Interviewer: The site on this phage protein mixes oily side chains, such as Phe and Ile, with acidic ones, so a binder must cover the former without stranding the latter.

Target: MINFDVQKELGYYSDEEAAGPIEMHHIVYRSHGGVDHFYSKIALPAGFHKGNRGPHLNKKTDKALKEAMQKELFAAFQEFATYDINAILTILQPENKRSREKICRQMEKTKNIAGEYKAEDIVRTLMGGRLH

Starting minibinder: MFSEEEEERLLRRIDELKARLRAANLSEAAFFRIMRLLDMAEVHIYYRDGEKALERFEEAERAFDEAVRAARQ

What kind of evidence do we have?

Designer: Structures and binding effects alike are computed, not measured. Each design makes replacements in the best binder so far, the template.

Interviewer: Binder Phe31 rests on target Phe38, while binder Tyr47 contacts target Phe80 and Asp84, hydrogen-bonding to the latter's backbone. Does Phe31Glu with Tyr47Asp gain or lose affinity?

Designer: It loses much predicted affinity, and no reliable pose emerges. An acid beside target Asp84 may be repelled, but either replacement could be responsible.

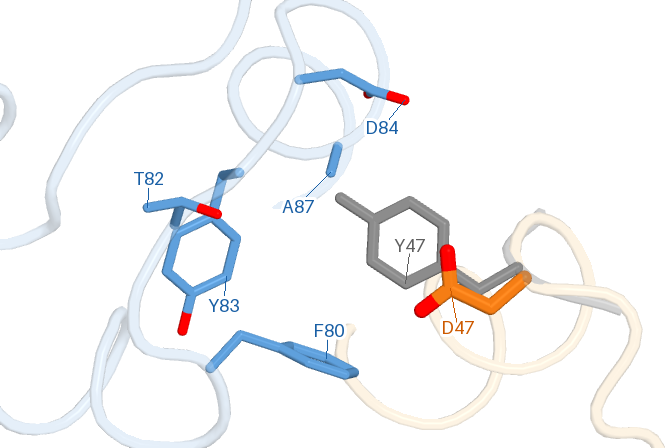
Tyr47Asp overlaid on the earlier pose near target Phe80 and Asp84, with the old side chain gray, the new orange and target residues blue. These views use one predicted model apiece and draw its polar contacts as dashes; the text goes by what most predictions agree on, which may be fewer bonds.

Interviewer: Binder Asp39 lies against target Ile91. How does Asp39Ala look?

Designer: Promising: predicted binding improves, making this the template. Alanine only grazes target Thr90, Ile91 and Gln93, so the benefit probably comes from removing a charge from an oily surface.

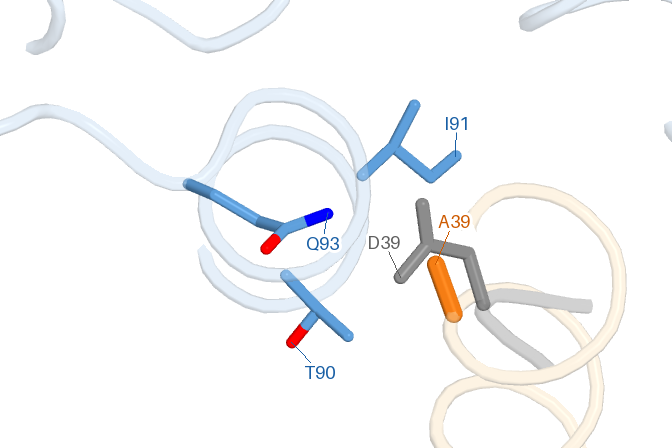
Asp39Ala beside target Thr90, Ile91 and Gln93.

Interviewer: Binder Val43 sits among target Phe80, Ala87, Thr90 and Ile91. Tighter or looser after Val43Phe?

Designer: Far looser in the prediction, with no dependable pose. The ring is probably too large for that hollow.

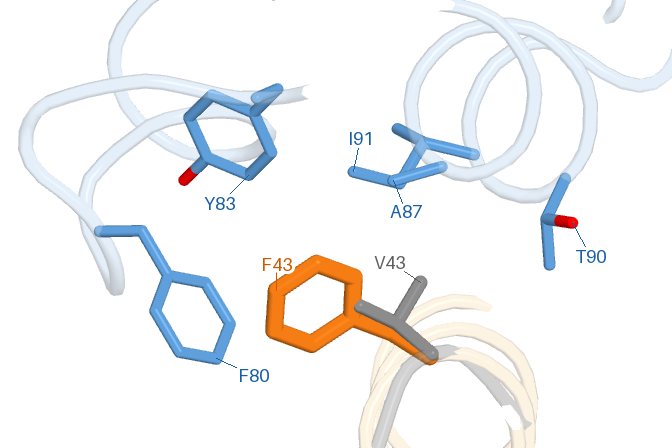
Val43Phe overlaid on the earlier pose, among target Phe80, Ala87, Thr90 and Ile91.

Interviewer: Binder Phe32 touches target Met1, Ile2, Asn3, Phe38, Tyr39 and Glu72. Does Phe32Trp gain or lose affinity?

Designer: It is predicted to lose affinity. Tryptophan hydrogen-bonds to the backbone of target Met1 and keeps most neighbors, but leaves Glu72. The larger ring may fit less comfortably.

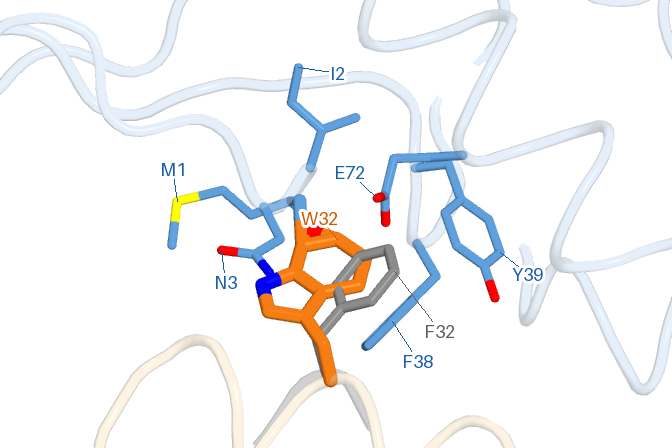
Phe32Trp near target Met1, Phe38, Tyr39 and Glu72.

Interviewer: Binder Glu42 leans on target Thr90. What is the outlook for Glu42Gln?

Designer: Unremarkable, with predicted binding about unchanged, so the template stays. The similarly shaped glutamine keeps that contact, suggesting the charge matters little.

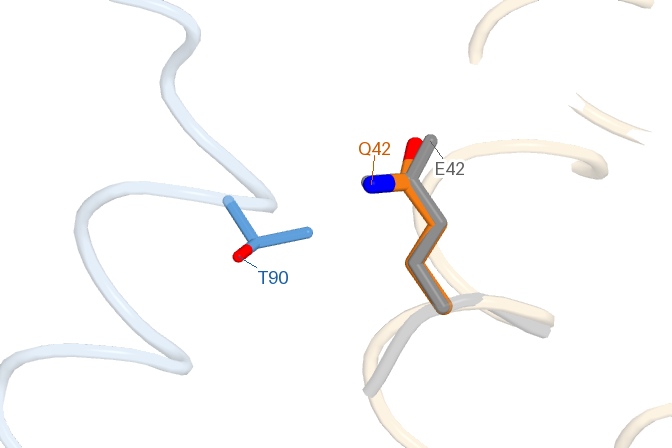
Glu42Gln beside target Thr90.

Interviewer: Binder Arg22, in the first helix, now just brushes target Gln93. Tighter or looser with Arg22Leu?

Designer: Neither, really, as modelled. Leucine makes no lasting contact with the target, but there was apparently little to lose. We keep arginine.

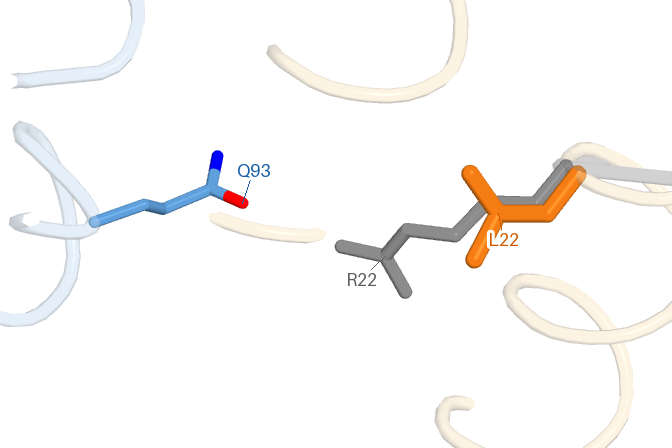
Arg22Leu near target Gln93.

Interviewer: Binder Phe31 still rests on target Phe38. What does Phe31Glu alone do to affinity?

Designer: It gains a great deal of predicted affinity and becomes the template. Glu31 has no persistent target contact, so contacts don't explain the gain. The result does point to Tyr47Asp as the trouble in the earlier pair, although the template has since changed.

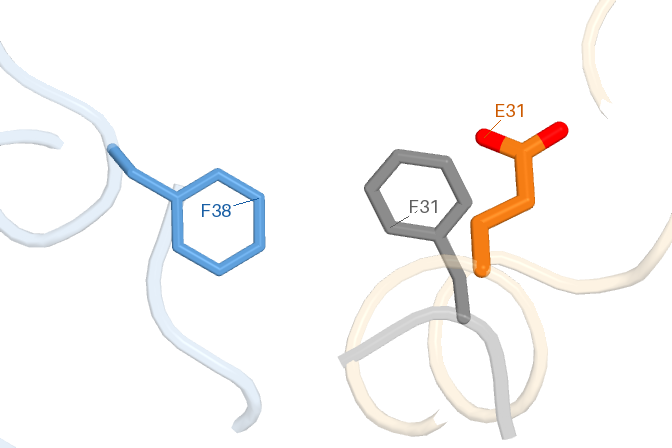
Phe31Glu near target Phe38.

Interviewer: Binder Val43 contacts target Ala87, Thr90 and Ile91, and binder Tyr46 hydrogen-bonds to target Asp84 and Asn86. How does Val43Tyr with Tyr46Gln look?

Designer: Very poor; predicted binding deteriorates sharply and the pose is uncertain. Crowding at position 43 would echo the phenylalanine result, though this pair cannot establish it.

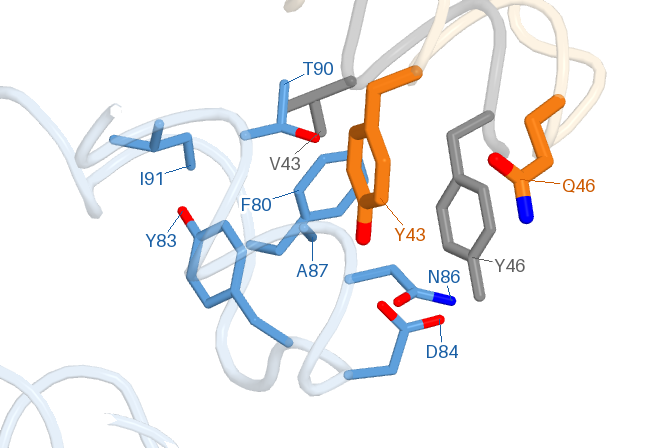
Val43Tyr and Tyr46Gln with target Phe80, Asp84, Asn86, Ala87, Thr90 and Ile91.

Interviewer: Binder Phe32 now lies against target Ile2, Asn3, Phe38, Tyr39 and Glu72. Tighter or looser after Phe32Lys?

Designer: Looser, by prediction. Lysine hydrogen-bonds to the backbone of target Met1 but gives up Asn3 and Glu72. A charged chain probably covers the target's aromatic rings less well.

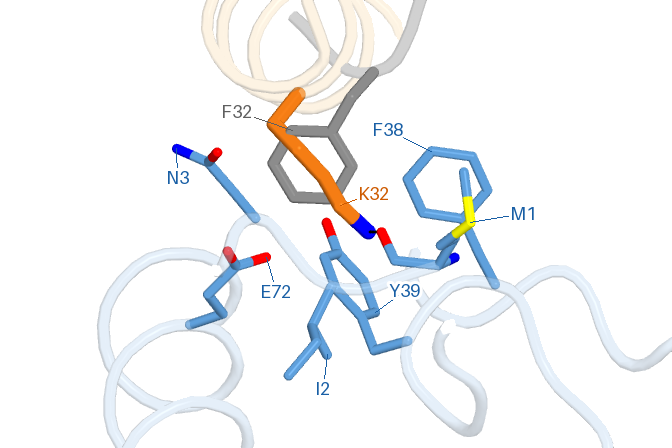
Phe32Lys near target Met1, Phe38 and Tyr39.

Interviewer: From that same Phe32, with the same neighbors, does Phe32Trp gain or lose on this template?

Designer: It loses predicted affinity. Tryptophan hydrogen-bonds to target Glu72 but leaves Ile2 and Tyr39, and binder Arg36 loses its salt bridge to that glutamate. The bulkier ring seems to disturb its surroundings.

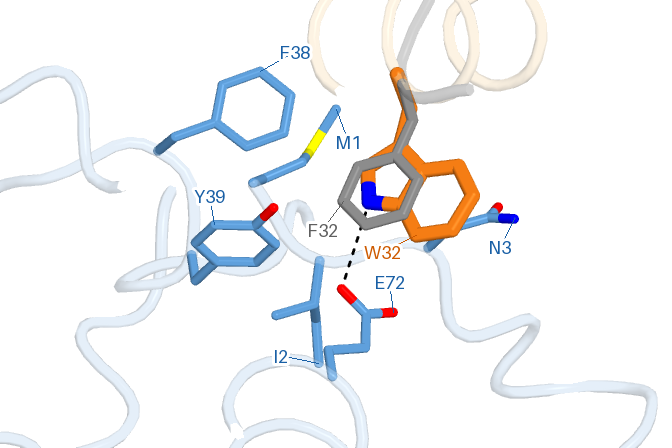
Phe32Trp near target Asn3, Phe38 and Glu72.

Interviewer: Binder Tyr47 touches target Phe80, Asp84 and Ala87, with its hydrogen bond to the Asp84 backbone. How does Tyr47Phe look?

Designer: Poor; predicted binding falls steeply. The ring still meets target Phe80 and Ala87, but the link to Asp84 is gone. Only the hydroxyl differs, so its hydrogen bond is probably an anchor.

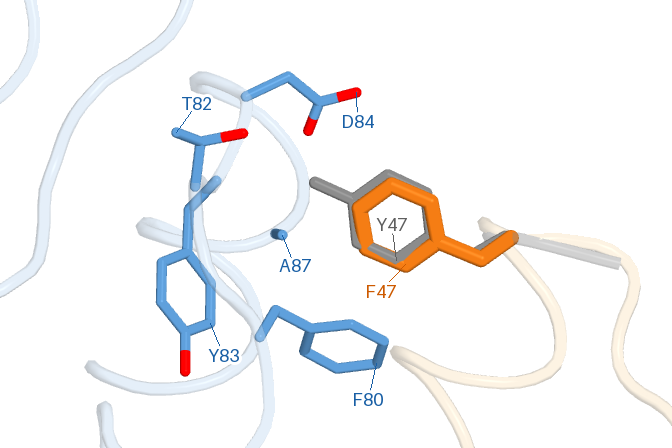
Tyr47Phe beside target Phe80, Asp84 and Ala87.

Interviewer: Binder Ala53, in the third helix, has no regular contact with the target. Tighter or looser with Ala53Gly?

Designer: Tighter, as computed, and it becomes the template. Glycine makes no contact either, but binder Val43 regains target Phe80 and binder Tyr46 reaches target Ala87. Glycine usually destabilizes helices; here, removing a methyl group may let them settle differently.

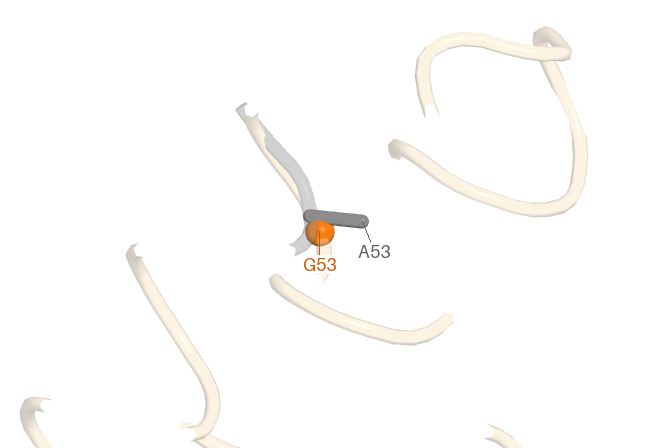
Ala53Gly, with no target residue close enough to draw.

Interviewer: Binder Phe32 still touches target Ile2, Asn3, Phe38, Tyr39 and Glu72. Does Phe32Lys gain or lose affinity with Gly53 present?

Designer: It loses heavily in the prediction. Lysine bonds to the target Met1 backbone again but leaves Asn3, Tyr39 and Glu72, while binder Arg36 loses hydrogen bonds to target Tyr39 and Glu72. A new polar bond apparently cannot repay the lost packing.

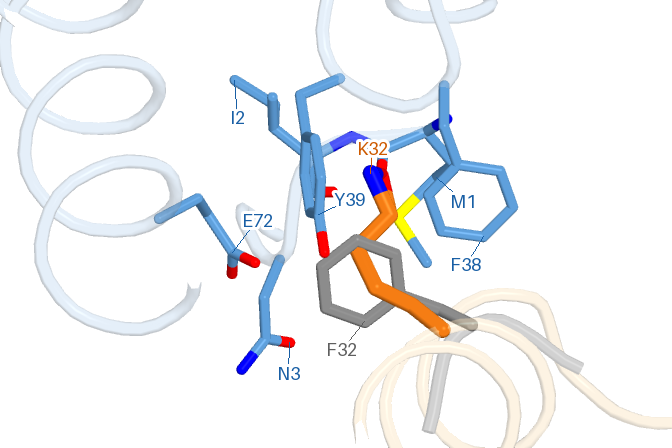
Phe32Lys near target Met1, Ile2 and Phe38.

Interviewer: Binder Glu28 touches target Met1. Binder Tyr46 hydrogen-bonds to target Asp84 and Asn86 and contacts Ala87. How does Glu28Arg with Tyr46Gln look?

Designer: Promising: modelled binding improves, and both enter the template. Arg28 reaches a target strand, hydrogen-bonding to the Lys41 backbone and lying against Ile42. Gln46 hydrogen-bonds to target Thr90, and binder Glu31 now touches target Phe38. Arginine's long reach suits a backbone carbonyl, but either replacement could supply the gain.

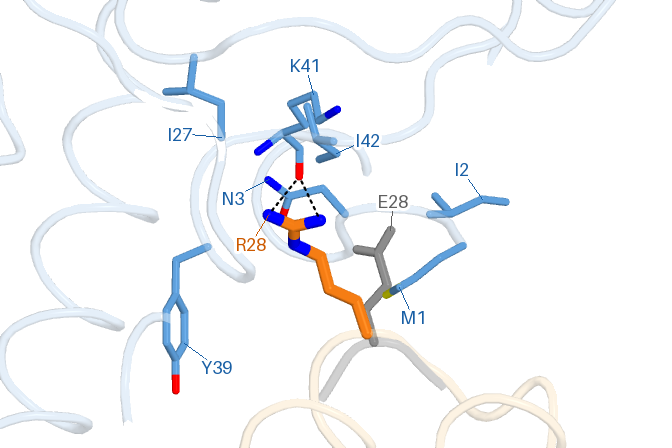
Glu28Arg near target Met1, Lys41 and Ile42, with the old binder overlaid on the new pose.

Interviewer: That leaves binder Phe32 on target Phe38, Tyr39 and Glu72. Tighter or looser after Phe32Met?

Designer: Neither; predicted affinity is about conserved, and Phe32 stays. Methionine keeps the same neighbors, suggesting that a nonpolar side chain of similar size can stand in for the ring.

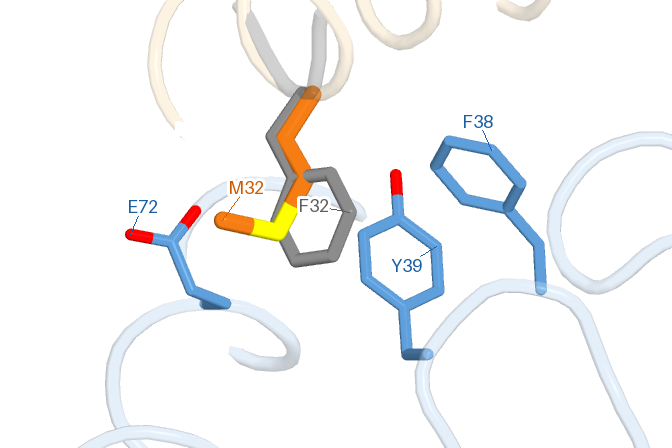
Phe32Met against target Phe38, Tyr39 and Glu72.

Interviewer: Binder Ala39 touches target Ile91, and binder Arg56 forms a salt bridge with target Glu79. Does Ala39Met with Arg56Met gain or lose affinity?

Designer: It is expected to lose affinity. Met39 spreads across target Phe38, Ile91 and Gln93, but Met56 cannot keep the salt bridge, and binder Arg28 leaves the target strand. The lost charge pair is a plausible cause, though it isn't isolated here.

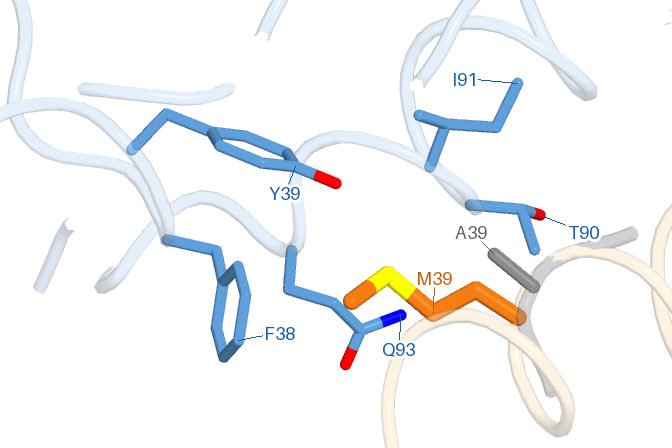
Ala39Met near target Phe38, Ile91 and Gln93.

Interviewer: Binder Arg28 holds target Lys41 and Ile42, and binder Met35 rests on target Phe38. How does Arg28Leu with Met35Ser look?

Designer: Poor; computed binding deteriorates. Leu28 moves to target Met1 and Asn3, while Ser35 still touches target Phe38 and hydrogen-bonds to Gln93. Losing arginine's backbone bond or methionine's oily bulk could each contribute.

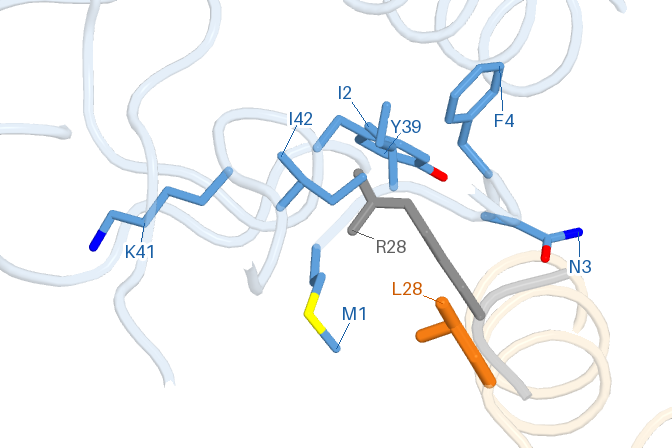
Arg28Leu near target Met1, Asn3, Lys41 and Ile42.

Interviewer: Binder Arg56 remains paired with target Glu79. Tighter or looser after Arg56Ala?

Designer: Much looser, in the prediction. Alanine cannot reach the target, and at the far end of the interface binder Arg28 again leaves the strand. The salt bridge may help set the whole binder's position.

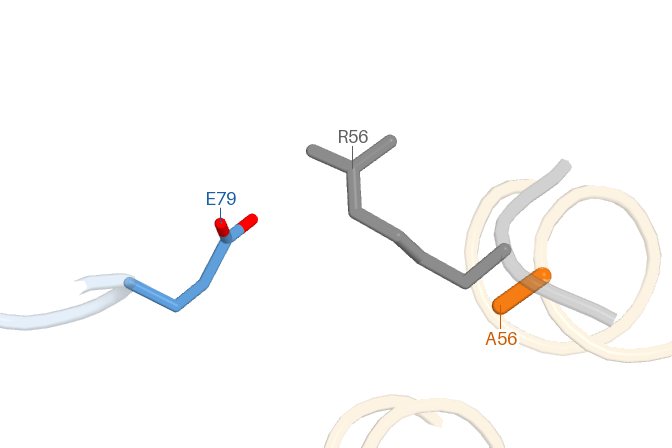
Arg56Ala near target Glu79.

Interviewer: Which design is best overall?

Designer: The one carrying Glu28Arg, Phe31Glu, Asp39Ala, Tyr46Gln and Ala53Gly. Its interface is modelled with confidence, and its predicted binding is far better than the starting binder's.

Final sequence: MFSEEEEERLLRRIDELKARLRAANLSRAAEFRIMRLLAMAEVHIQYRDGEKGLERFEEAERAFDEAVRAARQ

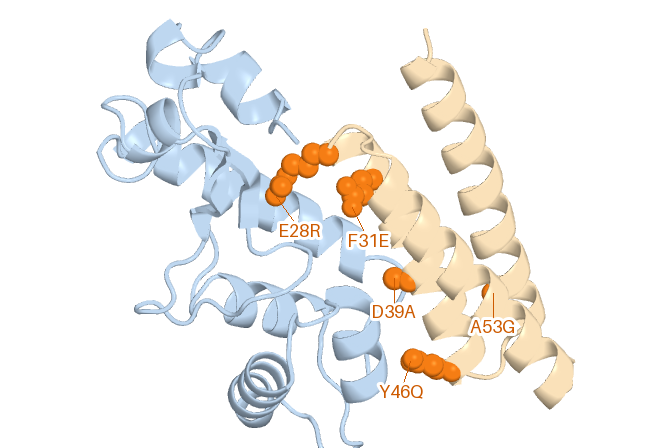
The final complex, target pale blue and binder pale orange, with side chains that differ from the start as orange spheres.

Interviewer: What does this target want from a binder?

Designer: The predictions favor a close nonpolar fit along the binder's second helix, secured by polar anchors. Compact Val43 suits the hollow among target Phe80, Ala87, Thr90 and Ile91, and small, uncharged Ala39 suits target Ile91. Position 32 takes phenylalanine or methionine against target Phe38 and Tyr39. The apparent anchors are the binder's Tyr47 hydroxyl on the target Asp84 backbone and its Arg56 on target Glu79.

The predictions also favor binder Glu31 and Gly53, for less obvious reasons, and Arg28 with Gln46 as a pair. They argue against aromatic bulk at binder position 43, aspartate at 39, tryptophan or lysine at 32, and stripping away either anchor.